Target: the toxin component, of the RelE/ParE family, of a toxin-antitoxin system from Campylobacter.

Target sequence: MNYEIIIDTKPNSFLKKLAKTTPKDFNKIDGFLKRLESIQEPLKLPNCTKLVAFSDNRYRWRLGNHRIIAIIAKNQIQIIHIAKRDEKTYG

Starting nanobody: EVQLVESGGGLVQPGGSLRLSCVGSGRTDSIISTGWYRQAPGQEPEFLARITQISSTKYADSVKGRFTISRDLAKSTVYLQMDYLKPEDTAVYYCNAKLLRSPPDAWGQGTQVTVSS

This is the structural model for those sequences.
Amino acid sequence: MNYEIIIDTKPNSFLKKLAKTTPKDFNKIDGFLKRLESIQEPLKLPNCTKLVAFSDNRYRWRLGNHRIIAIIAKNQIQIIHIAKRDEKTYG
Amino acid sequence: EVQLVESGGGLVQPGGSLRLSCVGSGRTDSIISTGWYRQAPGQEPEFLARITQISSTKYADSVKGRFTISRDLAKSTVYLQMDYLKPEDTAVYYCNAKLLRSPPDAWGQGTQVTVSS
Repeated sequence: MNYEIIIDTKPNSFLKKLAKTTPKDFNKIDGFLKRLESIQEPLKLPNCTKLVAFSDNRYRWRLGNHRIIAIIAKNQIQIIHIAKRDEKTYG
Repeated sequence: EVQLVESGGGLVQPGGSLRLSCVGSGRTDSIISTGWYRQAPGQEPEFLARITQISSTKYADSVKGRFTISRDLAKSTVYLQMDYLKPEDTAVYYCNAKLLRSPPDAWGQGTQVTVSS
């Protein structure tokens, strides 16, 4: 089963900035998001963790210097946050 | 909100090529996918191609292998490369953006493509 990837406004803006300022990091994240869309079990990847403190089916993937946070519903992975791992806040 | 402007249309001979551009402005961070449609006089609009935020693409069977959709994130621009053009490709070409939680879709004003000897 394949998931549709939807990117919220904030992470989309982050990616647009990253594409201009740090293209290598952008390419790594962009490639990973394409991979999430193409594989059958993206939630079972070794770099994936369910964030059990949240009740909204929230998951995190660690990718290089970044983390990617999404909410999973039916056939969708909704990316709600992308940030460097050393940043203290995310939504 | 979101504005789309198409360009790159014109007159071309059969077998020729054109590249259409769709430039977005305004709240472009709300766009979740961008597509191309065309409409010839007296006909219903026809879906051609669509590209998502992660560059996943879909094509109508009628244009597979001849048309290629792509995007340039830095320029907020989506392209439609049209190769091996035929007289039946003559139409007004429109770009469309689907928006995150925000119907209705955004549409451009269209650009005329004419394929004729």

Every structure and every binding outcome described here is computed by a model, not measured in a laboratory.

## Round 1: p.Ile54Val

The substitution p.Ile54Val, in CDR2 (residues are counted sequentially along each chain), is predicted to bind more tightly than the starting nanobody. The binder's Ile54 sits against the target's Ile5, Leu33, Lys34 and Glu37. Val54 keeps the first three neighbours and gives up Glu37. Elsewhere on the binder, Arg71 gains a salt bridge with the target's Asp30, Leu73 reaches the target's Leu15, and Ala74 reaches the target's Ala19. A plausible reading is that the slightly smaller side chain still fills the greasy part of the site while letting the surrounding framework settle closer. Val54 is carried forward in the running best.

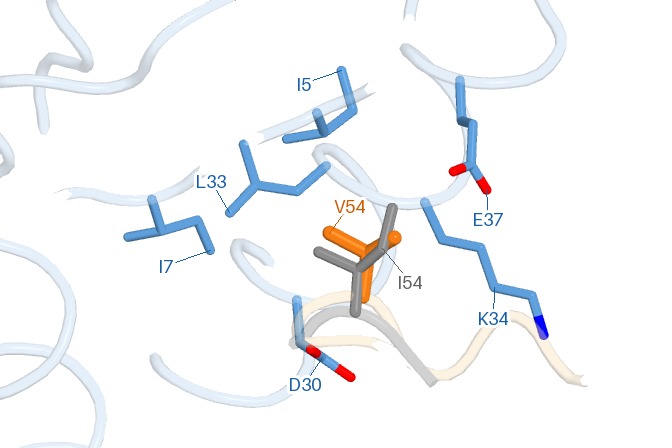
Close-up of p.Ile54Val, with the old side chain in gray, the new one in orange and the target's Ile5, Ile7, Asp30, Leu33, Lys34 and Glu37 in blue. Dashes in these pictures mark polar contacts in a single prediction; the text follows the consensus of the predictions, so the two can differ.

## Round 2: p.Ser55Arg with p.Leu100Val

This round pairs p.Ser55Arg in CDR2 with p.Leu100Val in CDR3, and together they are predicted to bind far more weakly than the running best. Ser55 lies near the target's Asp30 and Lys34 with only marginal contact. Arg55 forms a salt bridge with Asp30 but also brings its positive charge close to that of Lys34. In CDR3, Leu100 rests on the target's Asp8, whereas Val100 lies against the target's Ile6. The whole binder shifts: Asp29 loses its contacts with the target's Thr9 and Asn12, and Gln53 no longer packs against the target's Ile7, while Ile32 and Thr52 pick up contacts with the target's Glu4 and Glu37. The new salt bridge apparently does not repay the lost contacts, though the pair cannot be separated here. The running best is unchanged.

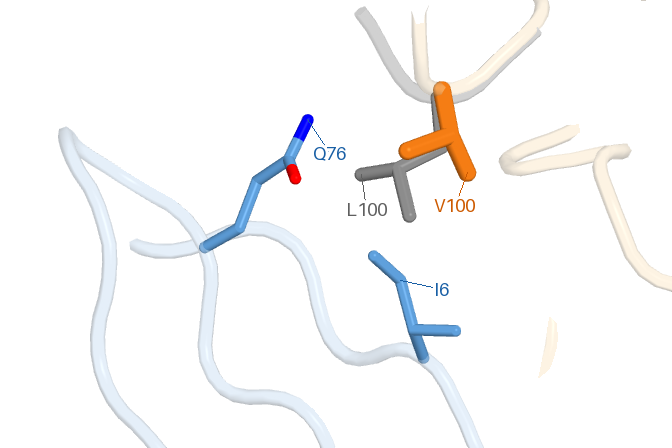
Close-up of p.Leu100Val, with the old binder laid onto the new pose and the target's Ile6 and Gln76 shown.

## Round 3: p.Asp29Asn

With p.Asp29Asn in CDR1, the modelled interface deteriorates sharply. In the running best, Asp29 packs against the target's Thr9 and Ser13, its backbone hydrogen-bonds to Asn12, and its side chain hydrogen-bonds to Ser13. For the Asn29 variant the model finds no placement it trusts, so there are no new contacts to compare. Asparagine is almost the same size as aspartate and still polar, but it carries no charge; the missing negative charge is therefore the likeliest cause. Asp29 stays in the running best.

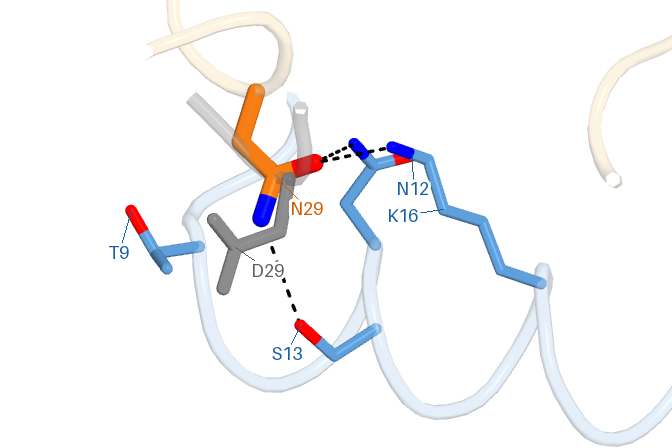
Close-up of p.Asp29Asn beside the target's Thr9, Asn12, Ser13 and Lys16.

## Round 4: p.Ser55Gly

The substitution p.Ser55Gly, in CDR2, is predicted to weaken binding by a large margin. Ser55 makes only slight contact with the target's Asp30 and Lys34, so little direct interaction is at stake, and the model offers no dependable pose for Gly55. The contacts do not explain so large a drop. One possibility is that glycine, the most flexible residue, loosens the loop that holds its neighbours in place. The running best keeps Ser55.

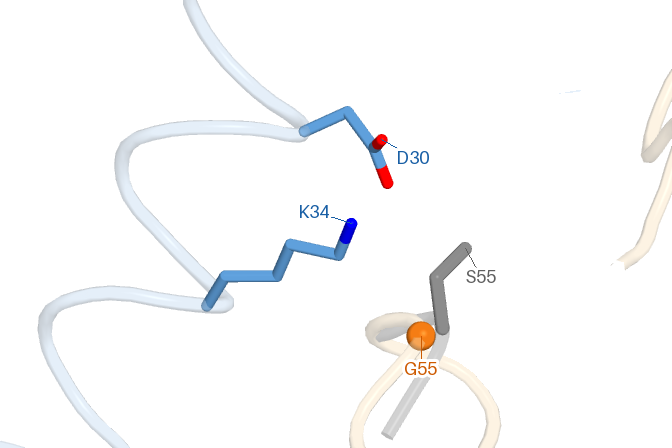
Close-up of p.Ser55Gly near the target's Asp30 and Lys34.

## Round 5: p.Leu100Lys

Changing CDR3 by p.Leu100Lys gives what is expected to be a far weaker binder. Leu100 packs against the target's Asp8. On charge alone, a lysine facing an aspartate might look attractive, yet the model reaches no convincing pose with Lys100, and no salt bridge can be claimed. Perhaps the site values a greasy side chain here more than a charged one, but without a reliable pose that stays a guess. Leu100 remains in the running best.

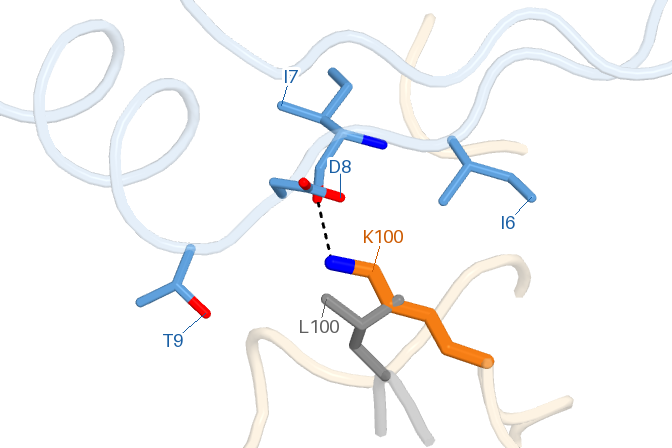
Close-up of p.Leu100Lys beside the target's Ile6, Ile7, Asp8 and Thr9.

## Round 6: p.Leu100Pro

At the same CDR3 position, p.Leu100Pro is also predicted to bind far more weakly than the running best. The contact at risk is again the packing of Leu100 on the target's Asp8, and again the variant has no trustworthy pose. Proline is nonpolar, so polarity cannot be the problem; its rigid ring, which restricts the backbone, is a likelier one. The running best carries on with Leu100.

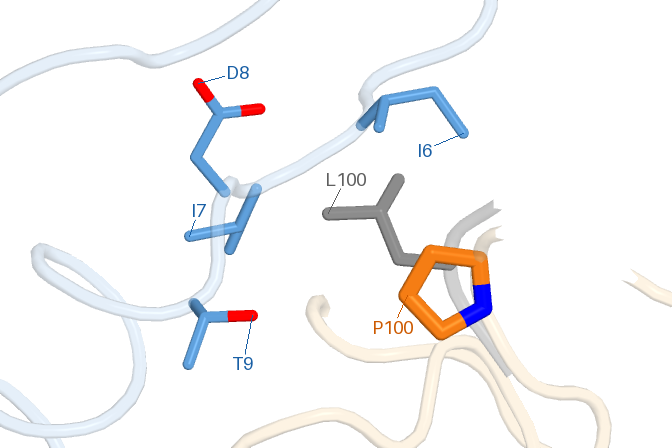
Close-up of p.Leu100Pro beside the target's Ile6, Ile7, Asp8 and Thr9.

## Round 7: p.Val54Pro

For p.Val54Pro, back in CDR2, the modelled interface deteriorates severely. Val54 packs on the target's Ile5, Leu33 and Lys34, a mostly hydrophobic patch. Pro54 is nonpolar too, but the model cannot place the variant with confidence. As the side chain's character hardly changes, proline's stiffness within the loop is the probable difficulty. Val54 is retained.

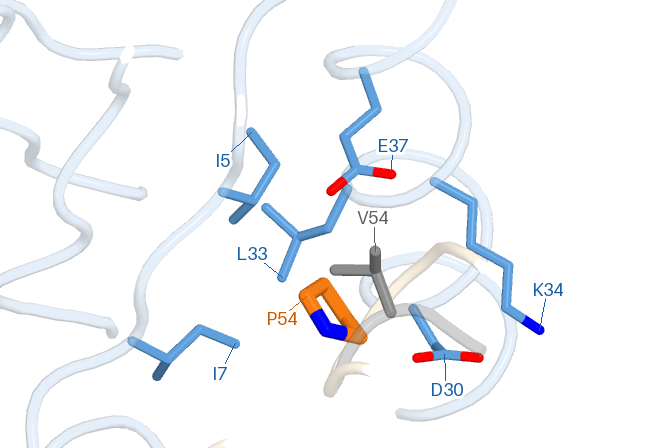
Close-up of p.Val54Pro beside the target's Ile5, Ile7, Asp30, Leu33, Lys34 and Glu37.

## Round 8: p.Gln53Phe

The substitution p.Gln53Phe, in CDR2, is predicted to weaken binding greatly. Gln53 does two jobs in the running best: its side chain hydrogen-bonds to the backbone of the target's Ile7, and it packs against the same residue. Phenylalanine could offer packing, but its side chain cannot make that hydrogen bond, which may account for the loss. No reliable pose emerges to show where the ring would go. Gln53 stays.

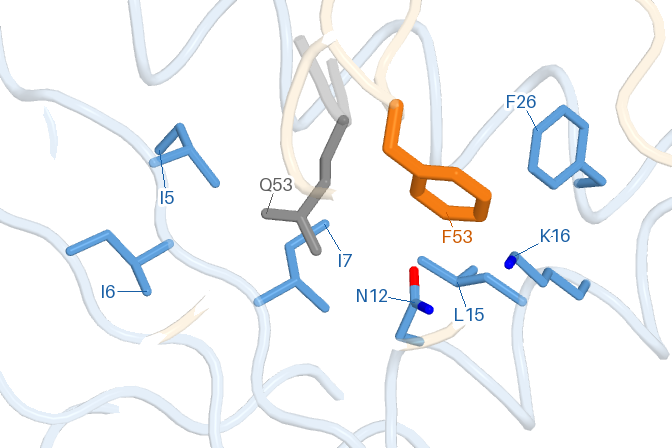
Close-up of p.Gln53Phe beside the target's Ile5, Ile6, Ile7, Asn12, Leu15, Lys16 and Phe26.

## Round 9: p.Val54Ala

Trimming the CDR2 side chain with p.Val54Ala yields what is expected to be a much weaker binder. Val54's contacts with the target's Ile5, Leu33 and Lys34 depend on a side chain large enough to touch all three. Alanine is hydrophobic but smaller, so it probably leaves this patch underfilled; the model does not settle on a pose that would confirm it. The running best still has Val54.

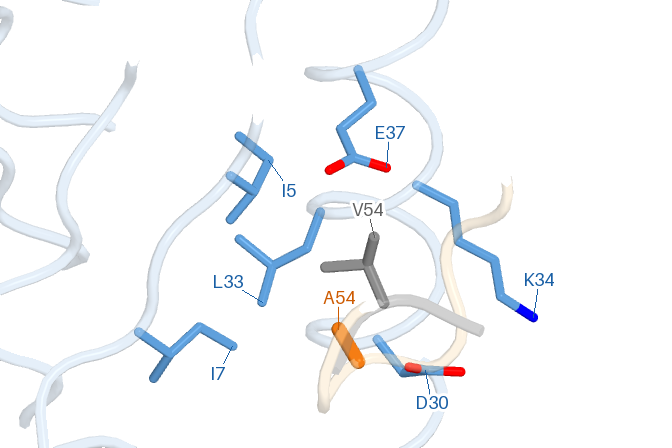
Close-up of p.Val54Ala beside the target's Ile5, Ile7, Asp30, Leu33, Lys34 and Glu37.

## Round 10: p.Asp29Ser

In CDR1, p.Asp29Ser is predicted to bind far more weakly than the running best. Asp29 contributes packing on the target's Thr9 and Ser13, a backbone hydrogen bond to Asn12 and a side-chain hydrogen bond to Ser13. Serine is polar, but it is shorter than aspartate and uncharged. As with asparagine at this position, the negative charge is gone and the pose is not dependable, which fits the idea that the charge matters. Asp29 is kept.

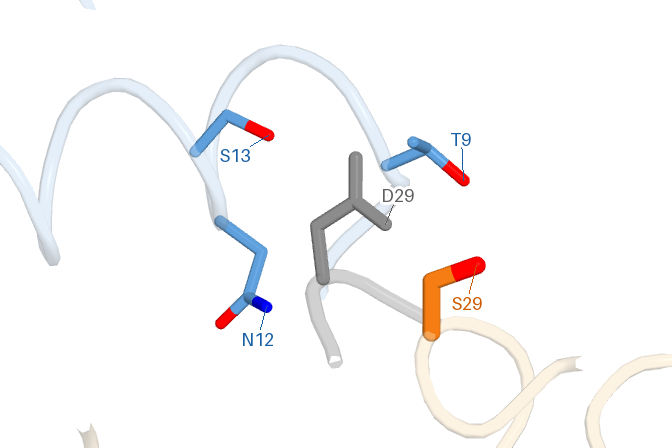
Close-up of p.Asp29Ser beside the target's Thr9, Asn12 and Ser13.

## Round 11: p.Gln53Glu with p.Ser55Gly

Two CDR2 substitutions, p.Gln53Glu and p.Ser55Gly, are made together, and the modelled interface deteriorates drastically. Gln53 holds the backbone of the target's Ile7 by a side-chain hydrogen bond and packs on that residue; Ser55 has only faint contact with the target's Asp30 and Lys34. Neither replacement has a pose to rely on. Since p.Ser55Gly alone already brings a large predicted loss, this round says little about Glu53 by itself. Both original residues stay in the running best.

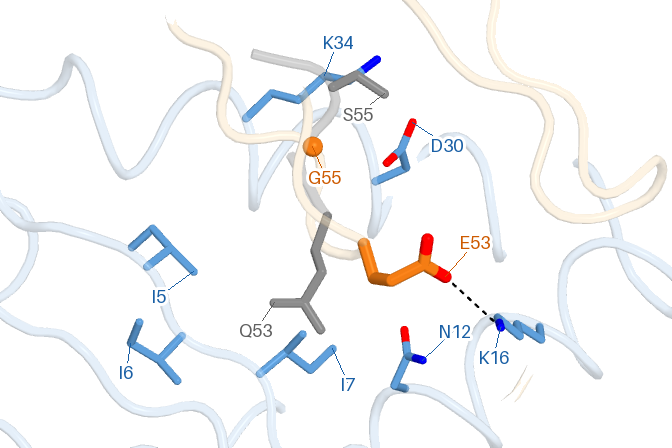
Close-up of p.Gln53Glu and p.Ser55Gly beside the target's Ile5, Ile6, Ile7, Asn12, Lys16, Asp30 and Lys34.

## Round 12: p.Thr28Asp

With p.Thr28Asp in CDR1, the modelled interface improves. Thr28 hydrogen-bonds to the target's Lys16; Asp28 forms a salt bridge with that same lysine. The likely reason is simple: a negative side chain suits a positive partner better than a neutral one does. The running best now carries Asp28 as well as Val54.

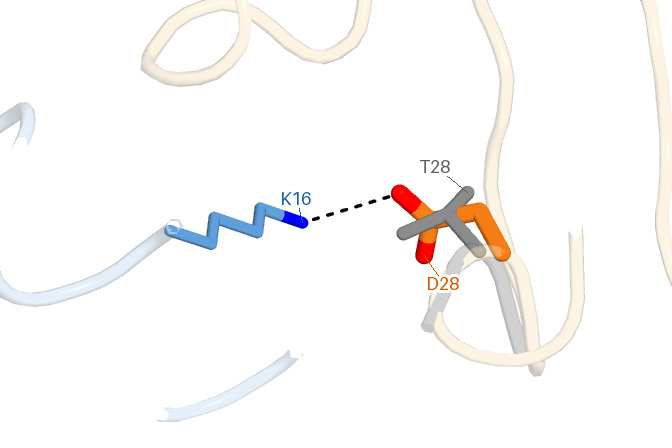
Close-up of p.Thr28Asp facing the target's Lys16.

## Round 13: p.Gln53Ile

The CDR2 substitution p.Gln53Ile is predicted to weaken binding by a wide margin. This time the variant's contacts can be read. Ile53 packs on the target's Ile7 and Asn12, but the side-chain hydrogen bond to the backbone of Ile7 is gone. Two neighbours suffer as well: the binder's Ile32 loses the target's Ile6, and Val54 loses Lys34. Extra packing seems a poor substitute for the polar contact. Gln53 remains.

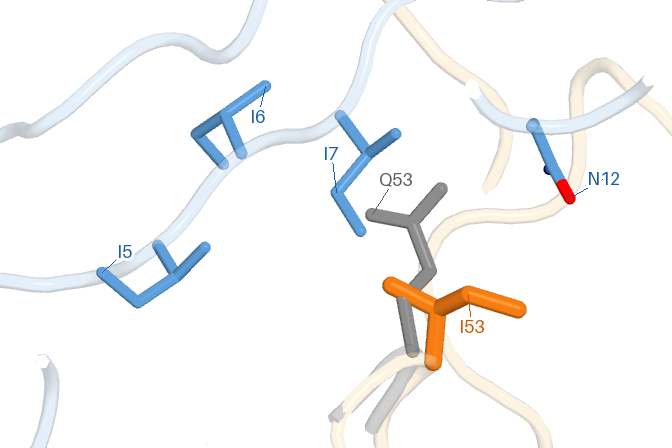
Close-up of p.Gln53Ile beside the target's Ile5, Ile6, Ile7 and Asn12.

## Round 14: p.Leu100Val

Tested on its own, p.Leu100Val in CDR3 is expected to be a weaker binder than the running best, though the drop is not among the large ones. Val100 still packs on the target's Asp8, as Leu100 does, and the binder's Asp29 gains packing on Ser13. The listed contacts therefore do not account for the loss; valine's smaller size may simply fill the space less well. The running best holds on to Leu100.

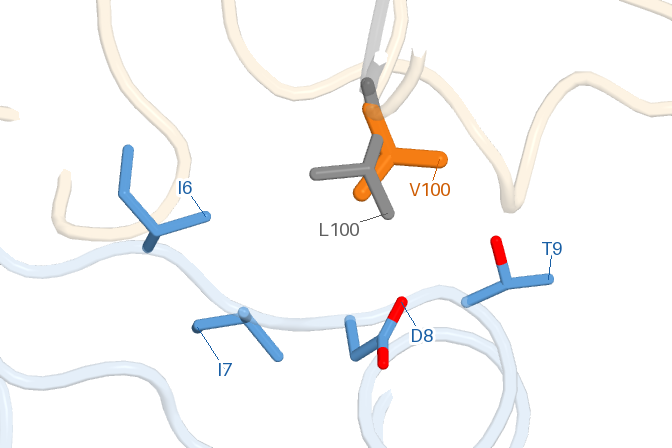
Close-up of p.Leu100Val beside the target's Ile6, Ile7, Asp8 and Thr9.

## Round 15: p.Ile32Tyr with p.Val54Ile

This round combines p.Ile32Tyr in CDR1 with p.Val54Ile in CDR2, and the pair is predicted to bind more weakly than the running best. Tyr32 keeps the packing on the target's Ile6 and adds a hydrogen bond to Glu4. Ile54 keeps the target's Ile5, Leu33 and Lys34 and regains Glu37, while Asp29 gains packing on Ser13. On paper contacts are only added, so they do not explain the result. The return to Ile54 fits the first round, where valine is favored over isoleucine, but the share due to Tyr32 is unknown. Neither substitution is kept.

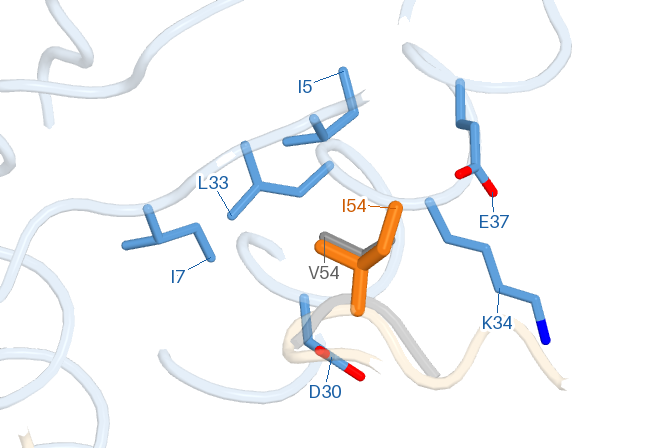
Close-up of p.Val54Ile beside the target's Ile5, Ile7, Asp30, Leu33, Lys34 and Glu37.

## Round 16: p.Arg27Thr with p.Gln53Ile

Here p.Arg27Thr in CDR1 joins p.Gln53Ile in CDR2, and predicted binding is again far weaker. Arg27 only grazes the target's Thr9, while Gln53 supplies the side-chain hydrogen bond to the backbone of Ile7. The model gives no firm pose for the double variant. Because p.Gln53Ile alone already causes a large predicted loss, the effect of Thr27 cannot be judged. Arg27 and Gln53 both stay.

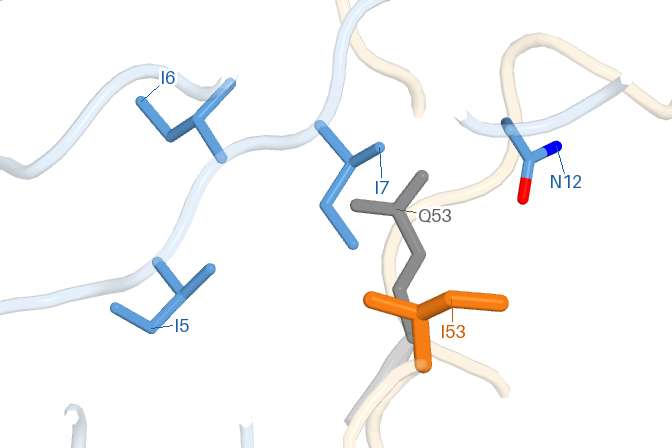
Close-up of p.Gln53Ile beside the target's Ile5, Ile6, Ile7 and Asn12.

## Round 17: p.Leu100Ile with p.Pro104Val

Two CDR3 substitutions, p.Leu100Ile and p.Pro104Val, together are predicted to strengthen binding. Ile100 packs on the target's Asp8 just as Leu100 does, and position 104 has no lasting contact with the target before or after. The contacts thus leave the gain unexplained, and neither substitution can be given the credit. Isoleucine does match leucine in size, which would help preserve the packing. Both changes enter the running best, beside Asp28 and Val54.

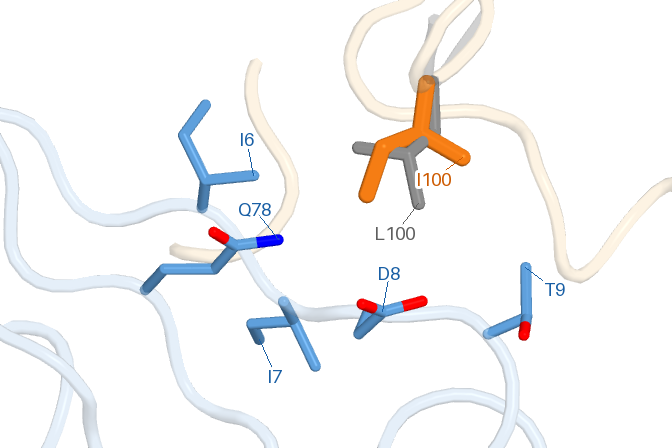
Close-up of p.Leu100Ile beside the target's Ile6, Ile7, Asp8, Thr9 and Gln78.

## Round 18: p.Asp29Gln

The CDR1 substitution p.Asp29Gln is predicted to bind far more weakly than the running best. At stake are Asp29's packing on the target's Thr9, its backbone hydrogen bond to Asn12 and its side-chain hydrogen bond to Ser13. Glutamine is polar but longer and uncharged, and the model commits to no pose for it. Like asparagine and serine here, it lacks aspartate's negative charge, the one difference all three share. Asp29 is retained.

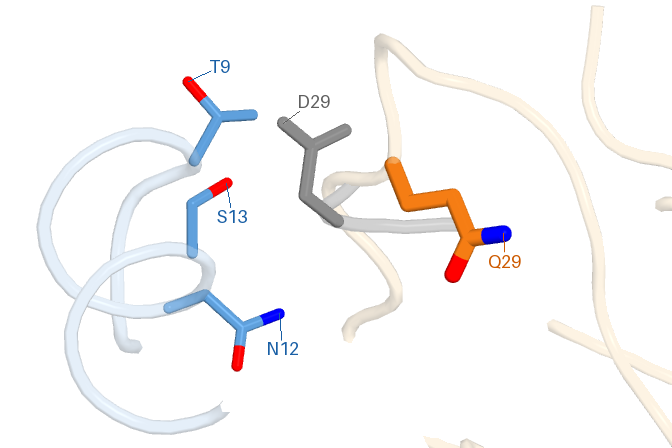
Close-up of p.Asp29Gln, with the variant laid onto the earlier design's pose and the target's Thr9, Asn12 and Ser13 shown.

## The overall best

The best design is the running best from round 17, carrying p.Thr28Asp, p.Ile54Val, p.Leu100Ile and p.Pro104Val. It is predicted to bind far more tightly than the starting nanobody, and the model is confident of its interface.

Final design: EVQLVESGGGLVQPGGSLRLSCVGSGRDDSIISTGWYRQAPGQEPEFLARITQVSSTKYADSVKGRFTISRDLAKSTVYLQMDYLKPEDTAVYYCNAKLIRSPVDAWGQGTQVTVSS

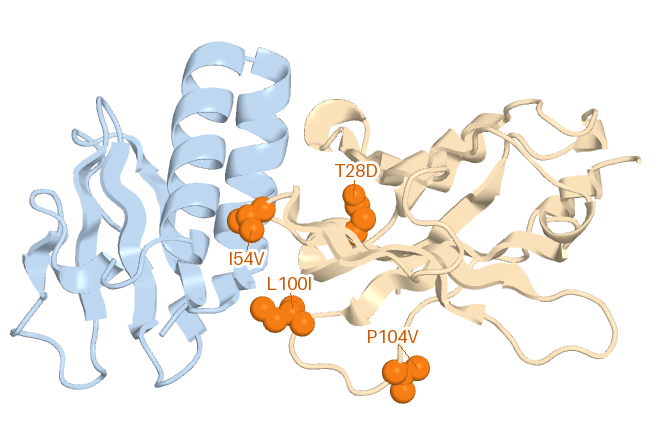
The whole final complex, with the target in pale blue, the binder in pale orange and the side chains that differ from the starting design as orange spheres.

## What this target wants from a binder

The predictions favor negative charge in CDR1. Asp28 pairs with the target's Lys16, and Asp29 sits against Thr9, Asn12 and Ser13; asparagine, serine and glutamine at position 29 all bring large predicted losses. Ile32 packs on the target's Ile6, and tyrosine there has been tried only alongside another change, so it remains open.

In CDR2, position 53 calls for glutamine, whose side chain hydrogen-bonds to the backbone of the target's Ile7. Phenylalanine and isoleucine, which cannot make that bond, fare far worse; glutamate is untested alone. Position 54 wants a mid-sized hydrophobic side chain against the target's Ile5, Leu33 and Lys34: valine is favored over isoleucine, while alanine and proline are best avoided. Serine is the safe choice at position 55. Glycine there does badly, and arginine does badly in company with Val100. Ser56, never varied, hydrogen-bonds to the target's Glu37.

In CDR3, position 100 favors a leucine-sized hydrophobic residue on the target's Asp8. Valine is somewhat worse, and lysine and proline much worse. Isoleucine appears in the best design, but only together with Val104, so its own merit is unproven. The neighbouring Arg101 forms a salt bridge with Asp8 in the final model and is worth preserving.

The framework helps too: Leu73 packs on the target's Leu15, Lys16 and Phe26, Ala74 on Ala19 and Lys20, and Ser76 hydrogen-bonds to Lys16. None of these has been varied, so the predictions give no license to change them. Overall, they favor matching charge at the target's Lys16, keeping the polar hold on Ile7, and filling the hydrophobic patch without overfilling it.